Biochemist: The target is a CesD/SycD/LcrH family type III secretion chaperone from Pseudomonadota, and the binder is a nanobody.

Target sequence: MSLNTEETMNLSDTFKQLRADLEALPSSKRLTFTDTEAIYSIAYNLVAQGHYEEGLRRFAILTLYRPTEAKYLAGLAVCNQMLGRYDFAIGNFAFAANIEPGKPEYLLNIAECEILKKDYVAARETLEAVIAFCKEKGGFDAIRERAEAMLAFVFKGVESAQC

Starting nanobody: QVQLQESGGGLVQAGGSLRLSCAASGNISSFLRMGWYRQAPGKEREFVAGILIAGFINYADSVKGRFTISRDNAKNTVYLQMNSLKPEDTAVYYCAVRVLTALLRDSSNRYWGQGTQVTVSS

Predicted complex (target, then binder):
Amino acid sequence: MSLNTEETMNLSDTFKQLRADLEALPSSKRLTFTDTEAIYSIAYNLVAQGHYEEGLRRFAILTLYRPTEAKYLAGLAVCNQMLGRYDFAIGNFAFAANIEPGKPEYLLNIAECEILKKDYVAARETLEAVIAFCKEKGGFDAIRERAEAMLAFVFKGVESAQC
Amino acid sequence: QVQLQESGGGLVQAGGSLRLSCAASGNISSFLRMGWYRQAPGKEREFVAGILIAGFINYADSVKGRFTISRDNAKNTVYLQMNSLKPEDTAVYYCAVRVLTALLRDSSNRYWGQGTQVTVSS
Repeated sequence: MSLNTEETMNLSDTFKQLRADLEALPSSKRLTFTDTEAIYSIAYNLVAQGHYEEGLRRFAILTLYRPTEAKYLAGLAVCNQMLGRYDFAIGNFAFAANIEPGKPEYLLNIAECEILKKDYVAARETLEAVIAFCKEKGGFDAIRERAEAMLAFVFKGVESAQC
Repeated sequence: QVQLQESGGGLVQAGGSLRLSCAASGNISSFLRMGWYRQAPGKEREFVAGILIAGFINYADSVKGRFTISRDNAKNTVYLQMNSLKPEDTAVYYCAVRVLTALLRDSSNRYWGQGTQVTVSS
């Protein structure tokens, strides 16, 4: 969940405290689906405003309370990505992809994180798998075109690094 | 740490088949990707086939329709079924994985097997 020891301890301590607070609530005070959707709306707006640490904390609560809600995992991933925590973002997007395997968009998000890490070998492999999926299934032209554009960028980046 | 053991290589005549196996020490359902790569003498290592999280699969153009990648999560094993083999498929075949991990600092969690020789005679 964290990329370094200091960040790991800070997020781990916050997560443990939030989990303890949630578990201490009586069932009549636990968050409903409507409550988590309201928190999601707030967290979404925080991310839109560039407040990624505040958004991260809200999406952490959301994923703790509803761990199989793909959009909450995706929101957590975006926050981690924007905070430069690319391995955590990749893990969050991967869990979202396992929940919704028919959505190649999560793999595009993984490839973006791989590019930001400058792991161009991994990015190429991810993008080629997305393109193959889109060609086989049909109906994903926009995703395929984006994956192809990202792949062209990756090839250009690899050639420049090797020159 | 992940350990990989390839098996199933050998000598086969053109048109024949082989099935490669790669047994992993970790839970492969948590791997971001597992794949097969090959390296012929005097050439660079090249991608052959890969299976990613959520079951996304990709093949190199040179092997499409002839090779099939699959996995068995219960056995922590990935397979490469190679049919209609050609002399050009002669290479050392490597299994590779990348694991999902929460690291204290950025690092690569890509692991390679030691390779298995595939030789396709005319």

How does the starting design sit?

Structural biologist: All the structures and binding effects here are computed rather than measured. Numbering runs sequentially along each chain, not by an antibody scheme.

The nanobody lies across a mostly helical surface. Its L32, I53 and L100 cover a patch around target I90 and A94, while its L52 and F56 reach target T126, A129, P104, L107 and F133. Binder arginines R33, R98 and R110 pair with an acidic group of target residues, E114, D119 and E125.

Biochemist: Does binding get worse or better with A102->P in CDR3?

Structural biologist: Most likely neither, by the prediction. Alanine rests against target F88, whereas proline finds no lasting partner and the pose shifts. That contact seems dispensable. The starting sequence remains the working design.

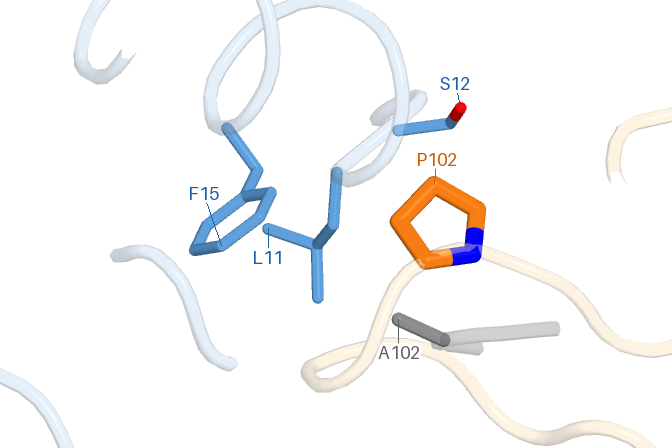
A102->P near target L11, S12 and F15, with the old binder overlaid on the new pose, the old side chain gray, the new orange and target residues blue. Each close-up shows one of several predicted models, with close polar atoms joined by dashes; the text counts only contacts that most of the models share.

Biochemist: What would you expect from A54->G in CDR2?

Structural biologist: Expect stronger binding, probably. Alanine packs against target A97 and P101 and makes a backbone hydrogen bond to target N98. Glycine only grazes this region, but binder F56 gains contact with target G102. Removing the methyl may let CDR2 settle against the target's loop. G54 enters the working design.

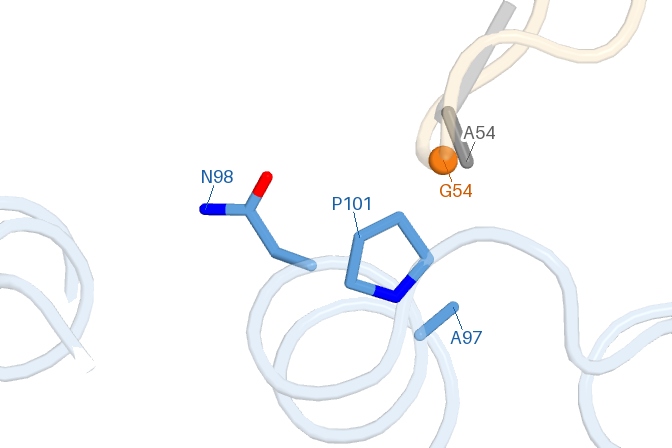
A54->G beside target A97, N98 and P101.

Biochemist: True or false: F56->E in CDR2 weakens binding.

Structural biologist: True, predicted binding is far weaker. The ring lies against target G102, P104, L107 and F133, and with glutamate the binder cannot be placed reliably. A carboxylate would probably shed water on this largely nonpolar patch for little return. F56 stays.

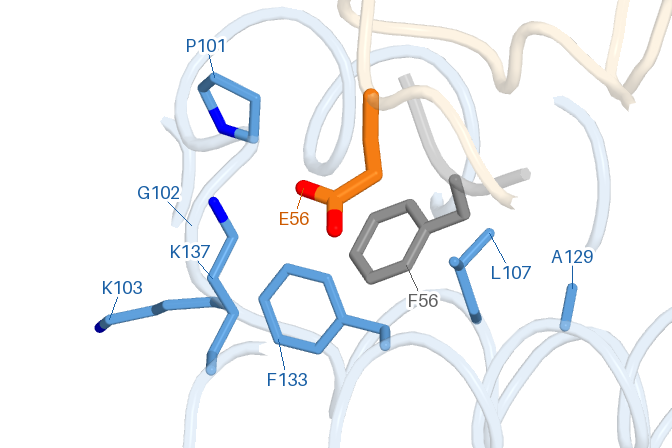
F56->E with target G102, K103, L107 and F133.

Biochemist: Any binding penalty from R33->S/N58->D/L103->M, one in each CDR?

Structural biologist: None predicted, and no bonus either. Serine gives up R33's salt bridge to target E125. D58 keeps contact with target A129 and adds A132, but approaches the like charge of E128. M103 brushes target L11 and S12, where leucine had no steady contact. Opposing effects could be hidden in the combination, which is not kept.

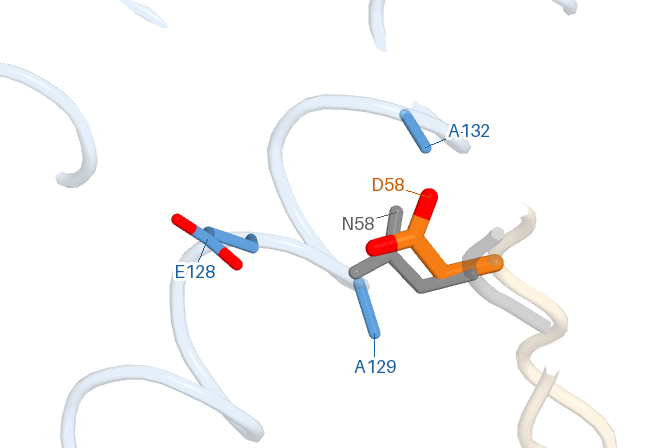
N58->D beside target E128, A129 and A132.

Biochemist: True or false: L32->F in CDR1 strengthens binding.

Structural biologist: False; modelled binding gets weaker. Leucine rests on target I90. Phenylalanine also reaches target A94 and I110, the pose shifts, and binder F47 meets target E125. The added contacts don't explain the loss, though the larger ring may disturb the overall fit. L32 stays.

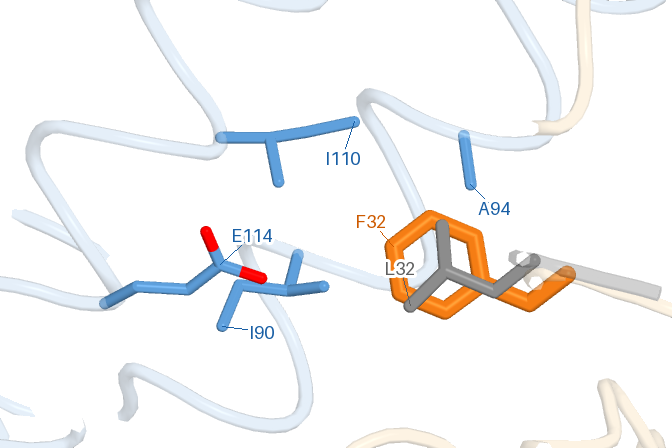
L32->F among target I90, A94, I110 and E114.

Biochemist: Is binding worse or better with I53->V in CDR2?

Structural biologist: Better, according to the prediction. Valine keeps isoleucine's contacts with target A94 and N98 and adds A97. One carbon smaller, it may sit more snugly on the helix, even though binder R98 now approaches the like charge of target K117. V53 joins G54 in the working design.

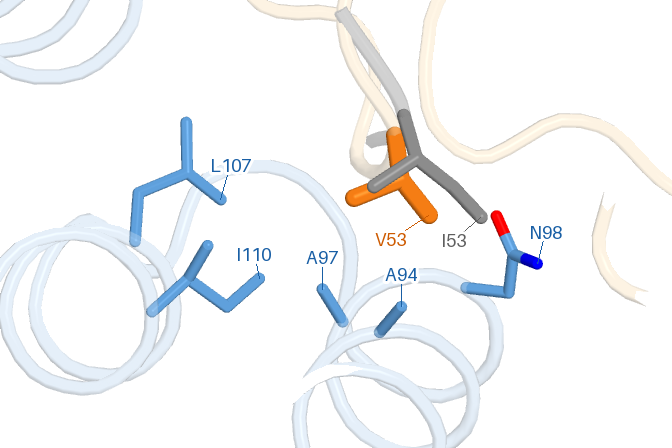
I53->V with target A94, A97, N98, L107 and I110.

Biochemist: What would you expect from S30->I/L100->F/A102->M?

Structural biologist: Expect roughly unchanged binding. In CDR1, serine only skims target F95, while isoleucine packs against A94, F95 and N98. In CDR3, F100 keeps target G91 and trades F95 for I90, and M102 gains glancing contact with target N10 and S12. The extra hydrophobic bulk brings no net benefit and is not kept.

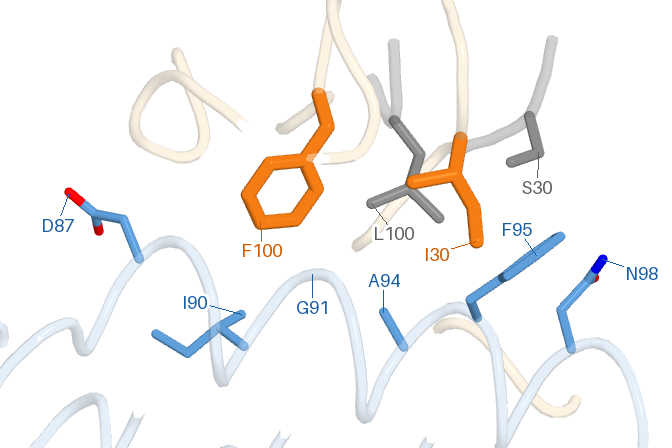
L100->F and S30->I along target I90, G91, A94, F95 and N98.

Biochemist: True or false: V53->P makes a weaker binder.

Structural biologist: True, it is predicted to be weaker. Proline keeps target A94 but exchanges A97 and N98 for I110, while binder G54 gains a backbone hydrogen bond to target N98. Proline's constrained backbone may suit this loop less well, or the lost packing may matter. V53 stays.

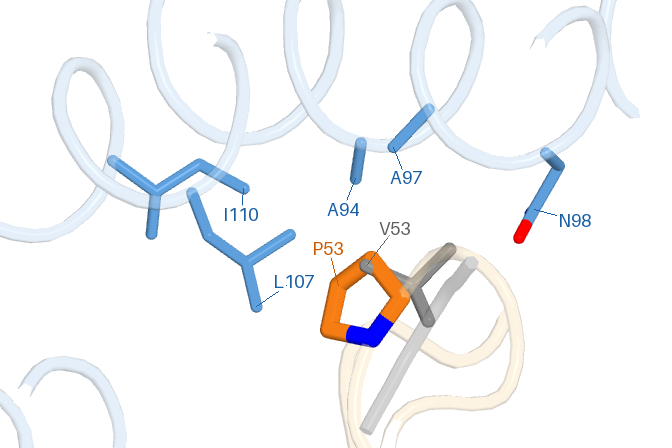
V53->P with target A94, A97, N98 and I110.

Biochemist: Any penalty from L100->F/L103->F/S108->D in CDR3?

Structural biologist: Neither a penalty nor a bonus is predicted. F100 adds target A94 to leucine's G91 and F95. F103 nestles among target L11, F15, T63 and L76, where leucine had no stable hold, and binder position 108 stays free. The contacts don't explain why so much new packing yields nothing. The working design is unchanged.

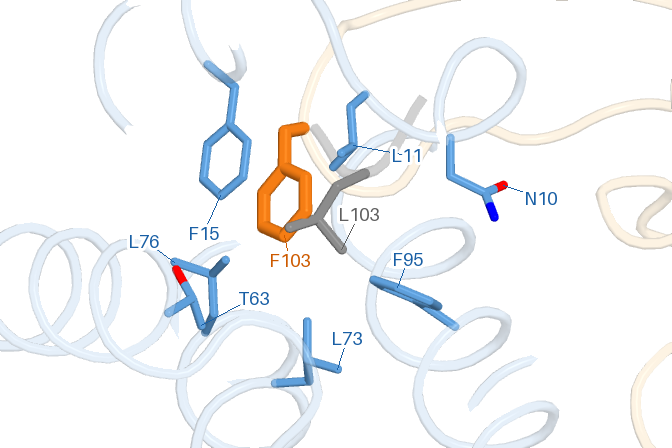
L103->F among target L11, F15, T63 and L76.

Biochemist: True or false: S107->R in CDR3 strengthens binding.

Structural biologist: False; computed binding gets weaker. Serine lightly touches target D87, but arginine forms no salt bridge there, nor any steady contact. Among other rearrangements, binder V53 loses target A97 and binder N58 loses target E128, so the cost may be indirect. S107 stays.

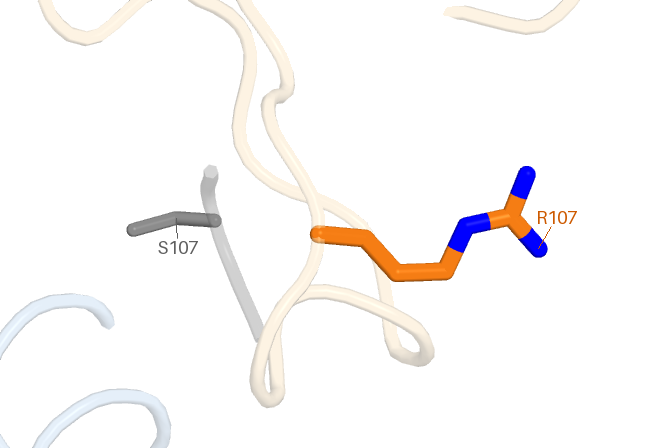
S107->R, with the old binder overlaid on the new pose and no target residue near enough to draw.

Biochemist: Does A102->D make binding worse or better?

Structural biologist: Most likely neither, as modelled. Alanine has no steady partner in the working design, and aspartate only grazes target S12 and F95. Binder S30 gains a hydrogen bond to target N98. Position 102 seems peripheral enough to tolerate a charge, but alanine stays.

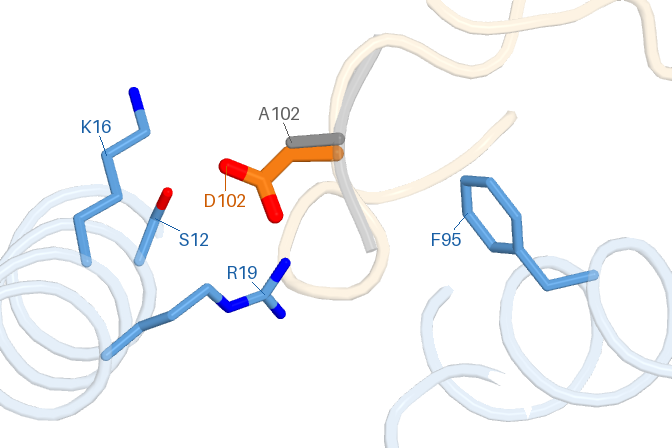
A102->D near target S12, K16, R19 and F95.

Biochemist: What would you expect from G54->L/L104->Y/R110->S?

Structural biologist: Expect much weaker binding. Beforehand, all three make light contacts: G54 with target A97, N98, P101 and G102, L104 with target F88, and R110 with target E125. The mutant has no dependable pose. Crowding by leucine at 54 would fit glycine's advantage over alanine, but the two CDR3 substitutions could also be responsible. None is kept.

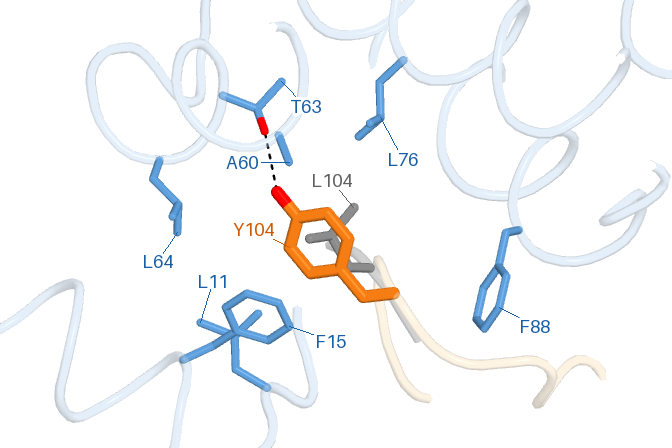
L104->Y with target L11, F15, T63, L76 and F88.

Biochemist: True or false: R33->S/L52->F/S108->N weakens binding.

Structural biologist: False, predicted binding becomes stronger. Serine abandons R33's salt bridges to target E114 and E125 and its hydrogen bond to T126. In CDR2, L52 covers target L107, T126 and A129, whereas F52 lies on target E125 and A129. Position 108 remains unengaged. The pose shifts, and binder R98 leaves target D119 and K117 to pair with target E114.

The ring may suit the helix face, and R98 may escape some repulsion. No substitution is isolated, though, and R33->S also appears in an earlier neutral combination. All three enter the working design.

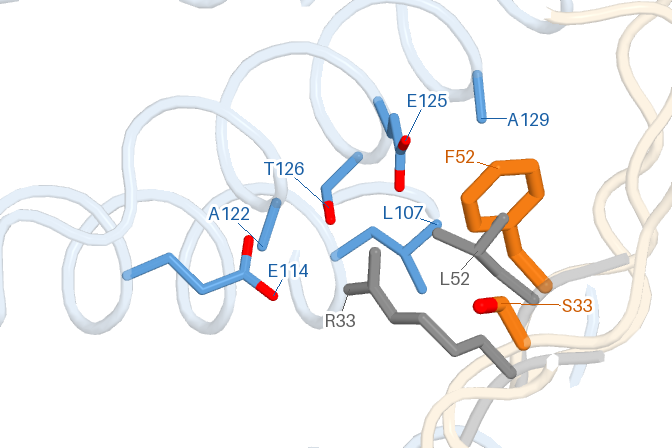
L52->F and R33->S with target L107, E114, A122, E125, T126 and A129.

Biochemist: Any penalty from A102->P/L103->F/L104->S?

Structural biologist: None is computed, nor any gain. A102 brushes target F88, L103 brushes target T8 and F88, and L104 has no settled partner. None of their replacements holds a contact, so this stretch of CDR3 seems to contribute little. The working design stands.

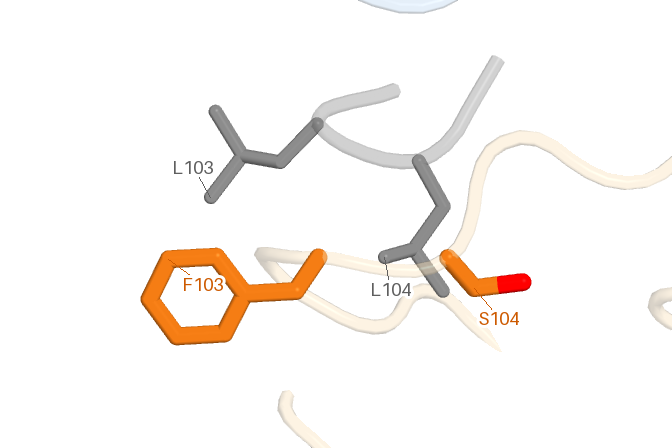
L103->F and L104->S, with the old binder overlaid on the new pose and no target residue near enough to draw.

Biochemist: True or false: N27->S in CDR1 strengthens binding.

Structural biologist: False; predicted binding is essentially unchanged. The pose shifts, but neither polar side chain engages the target, which fits a neutral exchange. N27 stays.

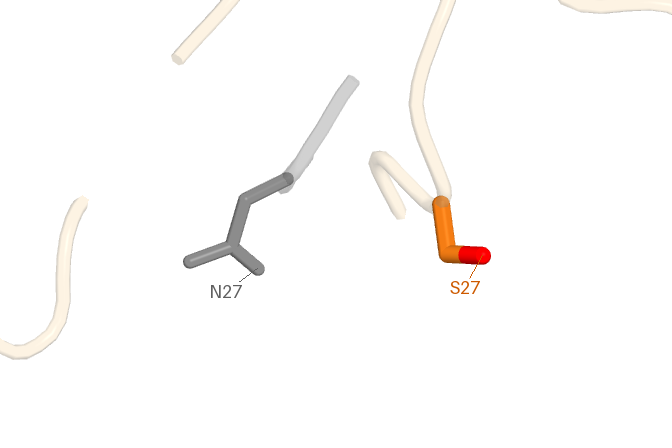
N27->S, with the old binder overlaid on the new pose and no target residue within drawing range.

Biochemist: Is binding worse or better with L100->G?

Structural biologist: Probably neither, by the prediction. Glycine loses leucine's packing against target I90 and G91. The binder repositions, however, and its R98 gains a salt bridge to target E125 and a hydrogen bond to T126, which may compensate. L100 stays.

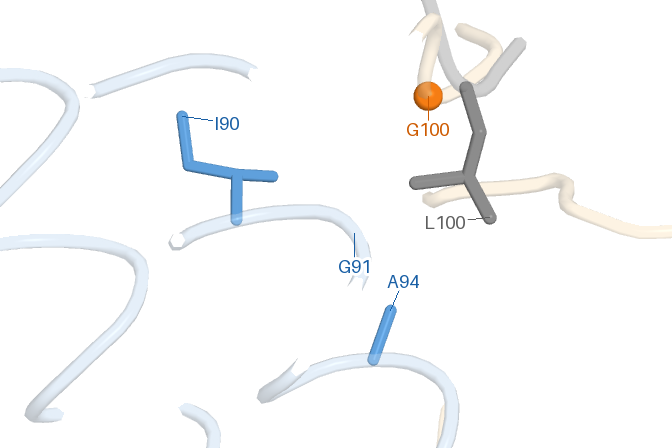
L100->G beside target I90, G91 and A94.

Biochemist: What would you expect from L100->F alone?

Structural biologist: Expect about the same binding. The ring keeps target G91 and swaps I90 for A94 and F95. In the shifted pose, binder Y37 packs against target E125 and binder L104 against target F15. The interface seems able to adjust to very different sizes at position 100. Leucine is retained.

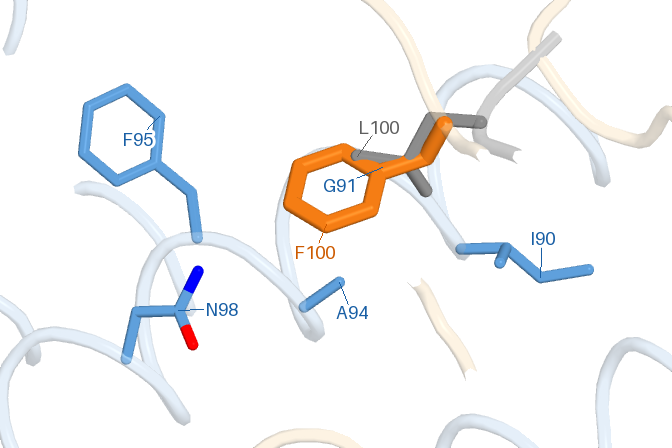
L100->F with target I90, G91, A94, F95 and N98.

Biochemist: Which design is best overall?

Structural biologist: The one carrying R33->S/L52->F/I53->V/A54->G/S108->N. It is predicted to bind far better than the start, with a confidently modelled interface.

Final sequence: QVQLQESGGGLVQAGGSLRLSCAASGNISSFLSMGWYRQAPGKEREFVAGIFVGGFINYADSVKGRFTISRDNAKNTVYLQMNSLKPEDTAVYYCAVRVLTALLRDSNNRYWGQGTQVTVSS

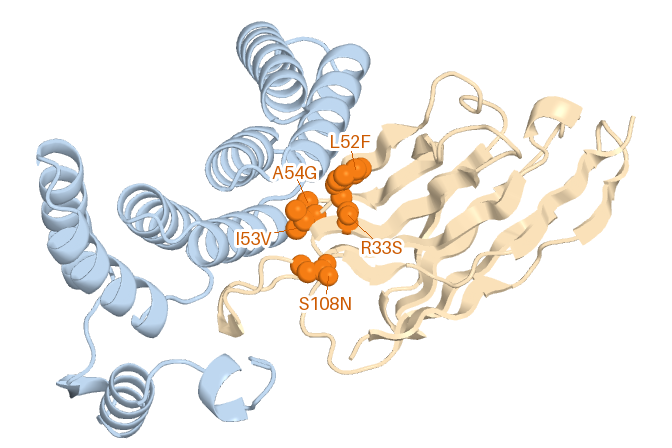
The whole final complex, with the target pale blue, the binder pale orange and side chains that differ from the start as orange spheres.

Biochemist: So what does this target want from a binder?

Structural biologist: The predictions favor a closely fitting CDR2. That means a hydrophobic ring at 56 against target P104, L107 and F133, a compact valine at 53 on target A94, and glycine at 54, whose backbone hydrogen-bonds to that of target G102. F52 on target E125 and A129 is favored as part of its combination with S33 and N108. In CDR1, leucine at 32 suits target I90.

Around that core, the modelled interface meets the target's acids with basic and polar partners: binder R98 with target E114, binder R110 and Y37 with target E125, and binder K64 with target E136. None of these is varied alone, so their individual worth is uncertain.

The predictions argue against glutamate at 56, proline at 53, phenylalanine at 32, arginine at 107 and, less certainly, bulk at 54. Larger hydrophobic side chains at binder positions 100, 102 and 103 bring no net gain in the mutants tried, so fit appears to matter more than added contact.